Researcher: The site on this tail protein, from a viral metagenome, is mostly loops rich in glycine and small polar residues, with a few charges among them. How does a binder grip a surface with so little hydrophobic bulk?

The target: MTIAKRRNETPITEYPPDEIHDGSQDVVTAGTAIQLTTTDTSCRLINIFAKAGNTGNVFVGGSTVSSARGMVLEPARSSDWFPIDNVNKIYIDCEGGNTDGVQYCWVV

The starting nanobody: EVQLVESGGGLVQAGGSLGLSCSASGLTVSDYVMGWYRQAPGKQREFVARIYIFGRTKYADTVKGRFTISRDNAKNTVYLQMNSLKPEDTAVYYCSSKKGREEPYWGQGTLVTVSS

Computed backbone of the complex, before any changes:
Amino acid sequence: MTIAKRRNETPITEYPPDEIHDGSQDVVTAGTAIQLTTTDTSCRLINIFAKAGNTGNVFVGGSTVSSARGMVLEPARSSDWFPIDNVNKIYIDCEGGNTDGVQYCWVV
Amino acid sequence: EVQLVESGGGLVQAGGSLGLSCSASGLTVSDYVMGWYRQAPGKQREFVARIYIFGRTKYADTVKGRFTISRDNAKNTVYLQMNSLKPEDTAVYYCSSKKGREEPYWGQGTLVTVSS
Repeated sequence: MTIAKRRNETPITEYPPDEIHDGSQDVVTAGTAIQLTTTDTSCRLINIFAKAGNTGNVFVGGSTVSSARGMVLEPARSSDWFPIDNVNKIYIDCEGGNTDGVQYCWVV
Repeated sequence: EVQLVESGGGLVQAGGSLGLSCSASGLTVSDYVMGWYRQAPGKQREFVARIYIFGRTKYADTVKGRFTISRDNAKNTVYLQMNSLKPEDTAVYYCSSKKGREEPYWGQGTLVTVSS
């Protein structure tokens, strides 16, 4: 399997991921988007899971995510796997109050 | 100390209207998911209506189109407007507040009786 060397253009079908990792993030203040992590964390694919105990929906997107924009995850729902090159590019917010949040898995 | 105090319950004829209020102290209603639940005699407590932190509302199917939840942040009060009341709406109505994955707070309840 040959890996393309250019950043953000490596397709996952050319070289299978060989590591899987996990994390969690809770919204600190509803209405203020927060990164999944601030750490530079390379990844190929990620799957984001709204926690089953959330009181309301979690919103997933970029830095401007809010209750009015982004992917809506009901409690216990997932985004399914999608490609992105760094976990720190993903933000969340919520409508059910602080400590609503997500768990996530990513592959490299 | 968090307190939720319901008021406005009473006896009303079928087809009538009634407005319930929930005054909160010890919390700010705009920071919580506020809701109304009801419990009829011999039945489990059931969801009626909910208002999320940014204003999205959700209703039980049995009350959609007849009941409206609203919030007055200045008065720290949540309302339930009940129209087209039916005998099946007879219950004790409870106000609730919930934030995140924390346990909810409950009021003492207010009795609504709908006569035919």

Modeller: All structures and outcomes here are computed, not measured, and numbering runs sequentially along each chain. In the starting model, the binder's CDR2 gathers around target E95, its CDR3 runs along target T55 and the loop from G96 to T99, and its CDR1 contributes V33, which rests on target T55 and G96.

Researcher: How does F54L, in CDR2, alter the interaction with the target?

Modeller: It greatly diminishes the predicted interaction. Binder F54 lies against target A30, G31 and E95, whereas the leucine variant has no reliable placement. A flat ring probably covers this shallow patch better than a branched side chain.

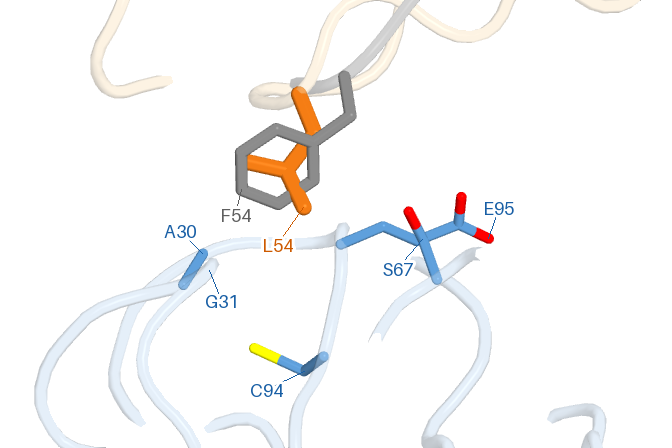
F54L beside target A30, G31 and E95, with the old side chain gray, the new one orange and target residues blue. Only one of the repeated predictions is pictured each time, with dashes for its possible hydrogen bonds; the text goes by what most predictions agree on, which may be fewer bonds.

Researcher: For I53R, next door, which way does binding move?

Modeller: Sharply downward, in the prediction. Binder I53 touches target E95 and shares a backbone hydrogen bond with it. Arginine could in principle pair with that glutamate, but no dependable pose emerges, suggesting that a long, charged side chain fits poorly here.

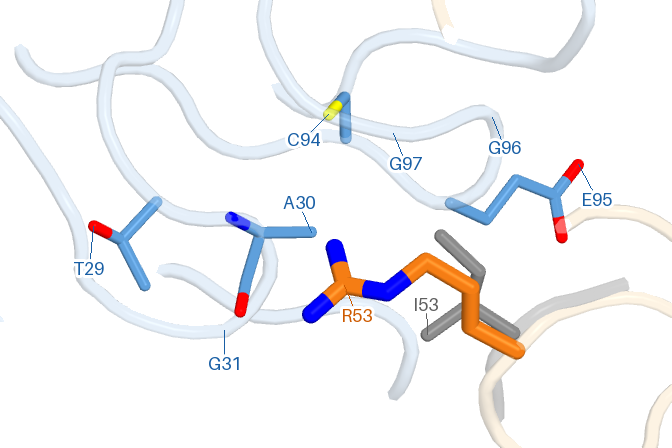
I53R overlaid on the earlier pose, near target A30, E95 and G96.

Researcher: What is the verdict on R56K: tighter, looser or the same?

Modeller: Much looser, as modelled. R56, in the binder's CDR2, forms a salt bridge with target E95. Lysine keeps the charge, yet the complex becomes uncertain. The bridge may need arginine's reach and its ability to donate hydrogen bonds to both carboxylate oxygens.

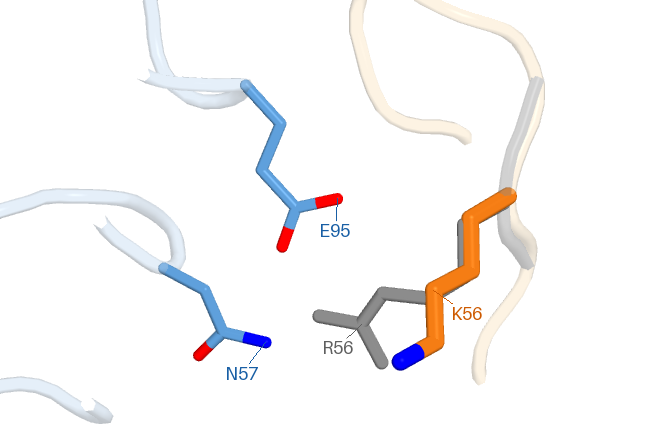
R56K overlaid on the earlier pose, near target N57 and E95.

Researcher: Does F54M compromise recognition of the target?

Modeller: Yes, predicted recognition suffers badly. Methionine is flexible and hydrophobic, but gives no credible replacement for the ring's packing on target A30, G31 and E95. Together with leucine, it suggests that hydrophobicity alone is insufficient.

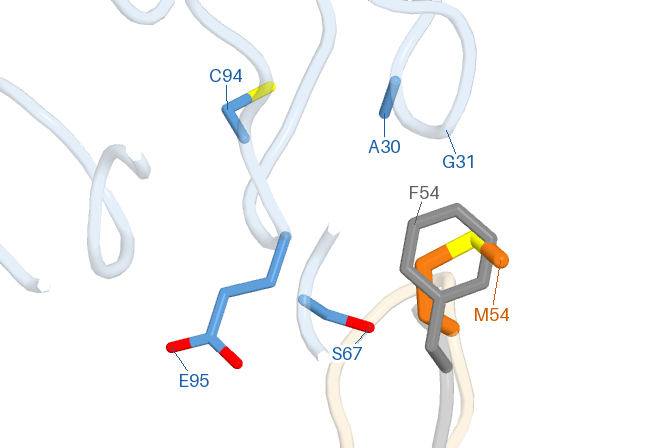
F54M beside target A30, G31 and E95.

Researcher: What do Y52R and G100A together do to the interaction?

Modeller: They are expected to weaken it severely. Binder Y52, in CDR2, leans on target G56 and E95, while binder G100, in CDR3, hydrogen-bonds through its backbone to target T55 and G96. The double variant has no settled pose, and I cannot divide the blame between the lost ring and the added methyl group.

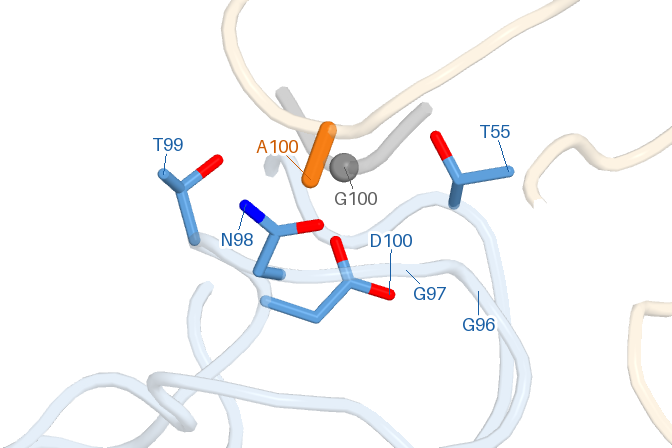
G100A from the double variant, overlaid on the earlier pose near target T55 and G96.

Researcher: In which direction does G100R alone take binding?

Modeller: Predicted binding falls steeply, with no trustworthy arrangement of the two chains. Glycine lets a backbone approach closely and adopt angles that other residues resist. Either property could underlie the bonds to target T55 and G96, and arginine offers neither.

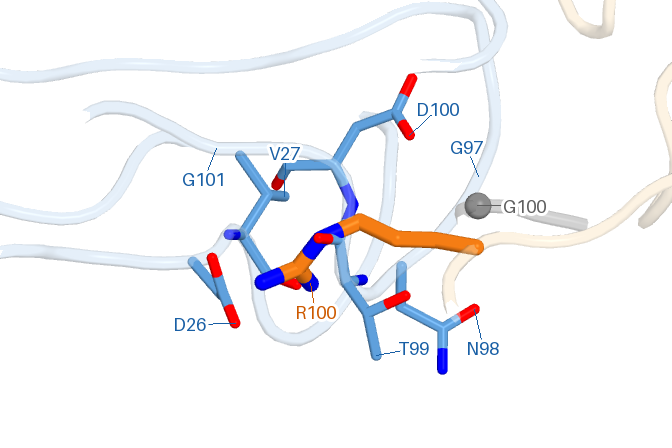
G100R overlaid on the earlier pose, near target D26, G97 and T99.

Researcher: And G100S, with a much smaller side chain: tighter or looser?

Modeller: Far looser, by prediction. Serine has a hydroxyl to offer, but the model can no longer place the binder convincingly. I infer that even a small side chain disturbs the backbone's approach to target T55 and G96.

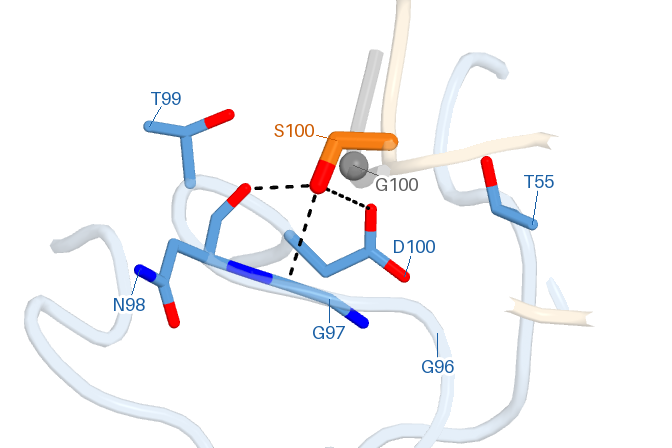
G100S beside target T55, G96 and G97.

Researcher: Is recognition compromised by Y52P?

Modeller: Yes, heavily, according to the computation. Proline removes the aromatic surface that meets target G56 and E95, and it constrains the backbone just before binder I53. Either change might explain why this candidate lacks a clear pose.

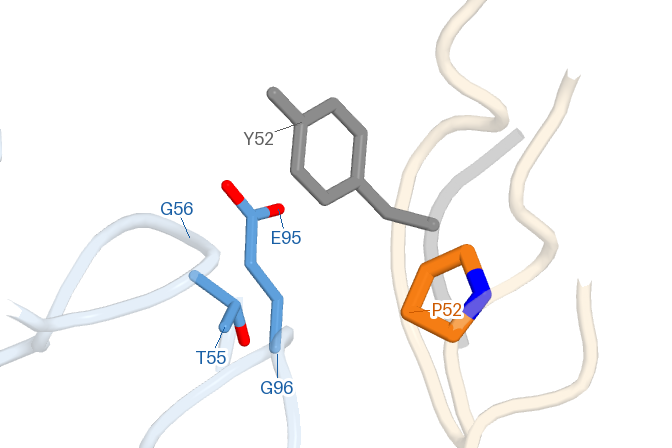
Y52P beside target T55, G56 and E95.

Researcher: How does K98S, in CDR3, affect the interaction?

Modeller: The modelled interaction is greatly diminished. Binder K98 both lies against target T55 and hydrogen-bonds to it, while the serine variant has no well-defined binding geometry. Serine is probably too short to do both jobs.

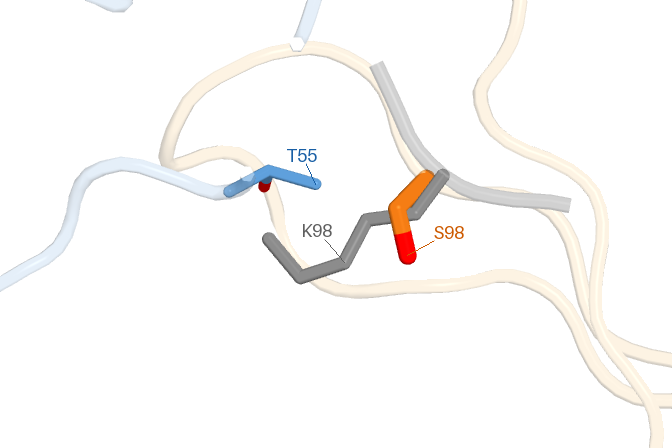
K98S beside target T55.

Researcher: Does binding go up or down with I53S?

Modeller: Far down, in the prediction. Serine has the backbone groups needed for the bond to target E95, yet no reliable complex forms. Isoleucine's nonpolar bulk may help hold that backbone in position.

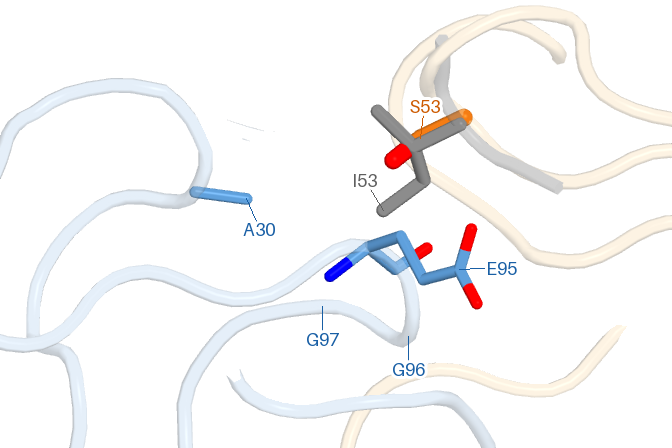
I53S overlaid on the earlier pose, near target A30, E95 and G96.

Researcher: Your verdict on R101Q, in CDR3?

Modeller: Looser, as computed. Binder R101 forms a salt bridge with target D26, touches target G53 and makes two hydrogen bonds with target T99. Glutamine keeps the G53 contact and the bond from its own backbone, but loses the bridge and the bond to T99's backbone. It also removes a positive charge near target K51, though that relief apparently does not cover the losses.

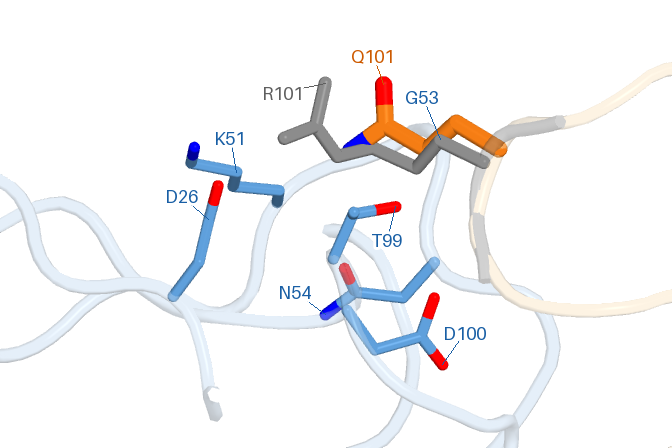
R101Q among target D26, K51, G53 and T99.

Researcher: Do D31K and R56N together compromise recognition?

Modeller: Yes, the predicted damage is large, and the pose becomes unreliable. Binder D31, in CDR1, has no lasting contact with the target, while asparagine at binder position 56 cannot form the salt bridge with target E95. That makes R56N the likelier cause, although this pair does not isolate it.

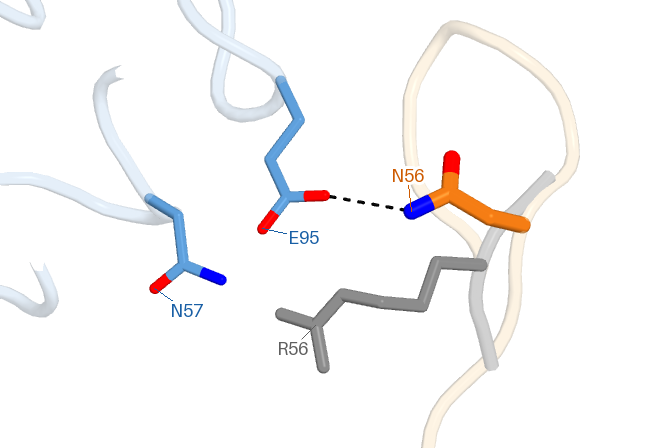
R56N from the double variant, beside target N57 and E95.

Researcher: How does Y52W alter the interaction?

Modeller: It enhances the predicted interaction. Tryptophan keeps tyrosine's packing on target G56 and E95 and adds a hydrogen bond to the backbone of target T55. Its indole combines a broad face with an NH donor, which plausibly suits a loop with exposed backbone. Y52W is carried forward as the best design so far.

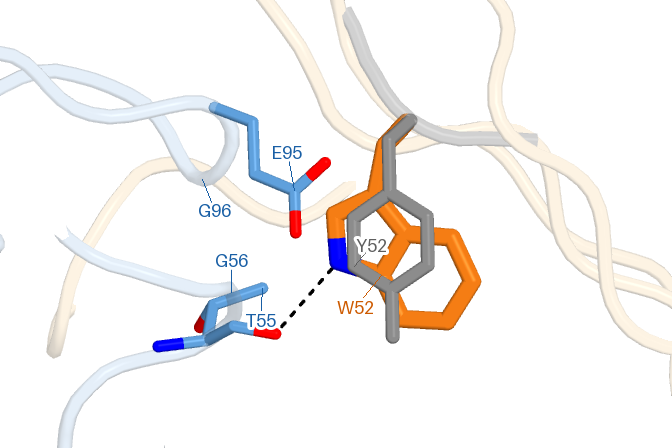
Y52W beside target T55, G56 and E95.

Researcher: With W52 in place, which way does I53R move binding?

Modeller: Steeply downward, as modelled. In the best design so far, binder I53 nestles against target A30, E95 and G96 and keeps its backbone bond to E95. Arginine again leaves the placement unresolved, so the mismatch seems to persist with either aromatic neighbour.

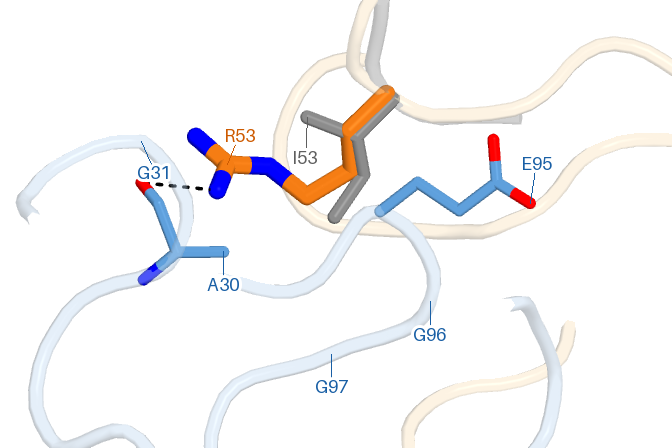
I53R beside target A30, E95 and G96.

Researcher: And G100R on this background: tighter, looser or the same?

Modeller: Much looser, by prediction, though this time there is a pose to read. Glycine's bonds to target T55 and G96 disappear. Binder R100 instead forms a salt bridge with target D26, sits near the like charge of target K51, touches target G53, N54 and T99, and hydrogen-bonds to T99. That resembles R101's role, suggesting that CDR3 has shifted. Binder I53 gains contact with target G97, but binder V33 loses its packing on target T55, K98 its hydrogen bond to T55, and K99 its contact with G97. A new salt bridge can come at the expense of the surrounding interface.

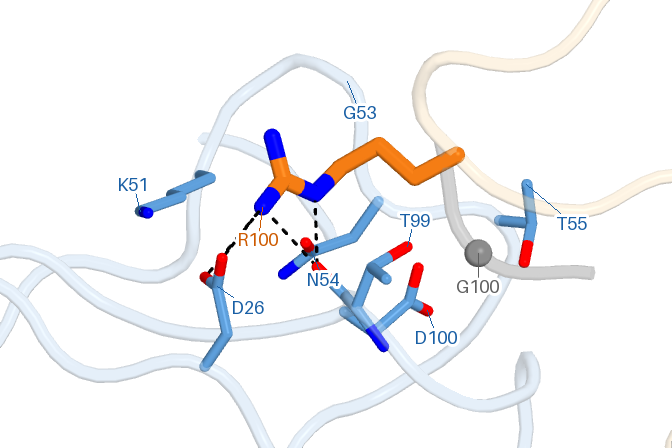
G100R among target D26, K51, T55 and T99.

Researcher: Does I53V compromise recognition?

Modeller: Yes, predicted recognition drops greatly. Valine retains both the backbone bond and the packing with target E95, but no longer reaches target A30 or G96. Binder G100 meanwhile gains a backbone bond with target N98. Shorter reach may be the problem, though these modest contact changes do not fully explain so large a fall.

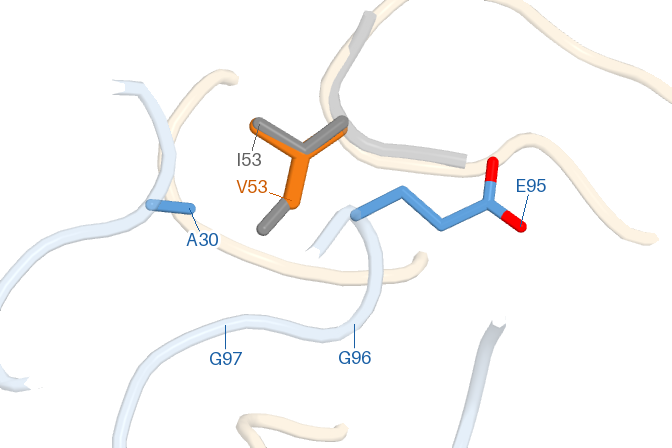
I53V beside target A30, E95 and G96.

Researcher: What happens to the interaction with K98L and R101N combined?

Modeller: It is expected to be much weaker, and no convincing pose remains. Leucine cannot supply binder K98's side-chain hydrogen bond to target T55, and asparagine cannot supply binder R101's salt bridge to target D26. Both positions fare worse when changed singly to other residues, so either substitution could contribute.

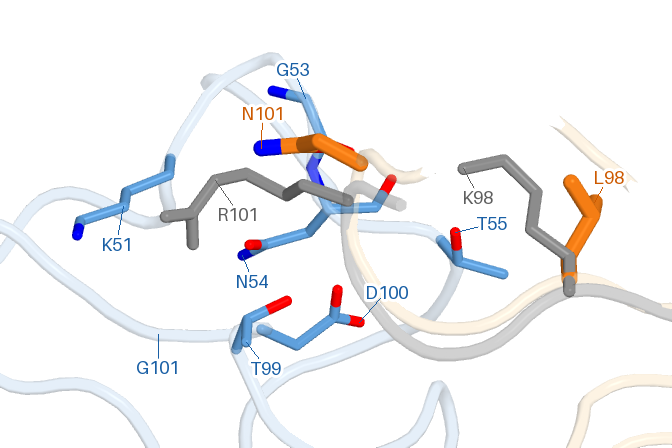
K98L and R101N overlaid on the earlier pose, near target K51, T55 and T99.

Researcher: For I53L with K99R, what is the direction of change?

Modeller: Upward: predicted binding improves. In the binder's CDR2, leucine keeps the backbone bond to target E95 and the packing on E95 and G96, while trading target A30 for G97. In CDR3, arginine keeps lysine's contacts with target G97 and N98 and adds a hydrogen bond to N98. Both plausibly tighten the hold on this loop, but neither can be credited separately. Both are carried forward.

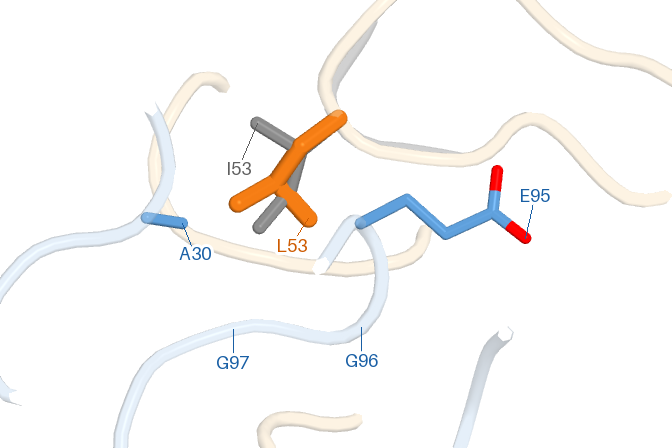
I53L from the double variant, beside target A30, E95, G96 and G97.

Researcher: Which design is best overall?

Modeller: The one combining Y52W, I53L and K99R. It is predicted to bind far better than the starting design, although its modelled interface is only moderately certain.

Its sequence: EVQLVESGGGLVQAGGSLGLSCSASGLTVSDYVMGWYRQAPGKQREFVARIWLFGRTKYADTVKGRFTISRDNAKNTVYLQMNSLKPEDTAVYYCSSKRGREEPYWGQGTLVTVSS

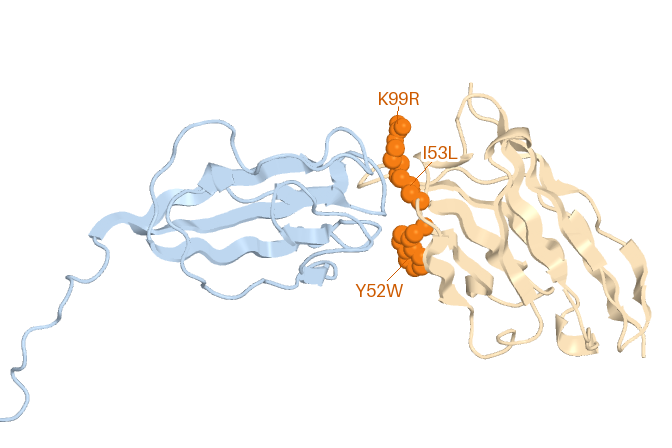
The whole final complex, with the target pale blue, the binder pale orange and side chains that differ from the start as orange spheres.

Researcher: So what does this target want from a binder?

Modeller: The predictions favor a close fit around target T55 and the loop from E95 to T99, with arginines meeting the acidic residues. In the binder's CDR2, that means an aromatic at 52, preferably tryptophan with its bond to the target backbone, a nonpolar residue the size of leucine or isoleucine at 53, phenylalanine at 54 over target A30 and G31, and arginine at 56 for target E95. In CDR3, they favor lysine at 98 against target T55, glycine at 100 for the backbone bonds, and arginine at 101 for target D26 and T99. Arginine at binder position 99 reaches target N98, but its support comes only alongside L53.

They disfavor removing either CDR2 ring, shortening or charging binder position 53, replacing K98 with serine, giving up either salt bridge, and adding a side chain at binder position 100. Even swaps that look conservative, such as R56K and I53V, carry a large predicted cost, so shape and reach appear to matter here as much as chemical class.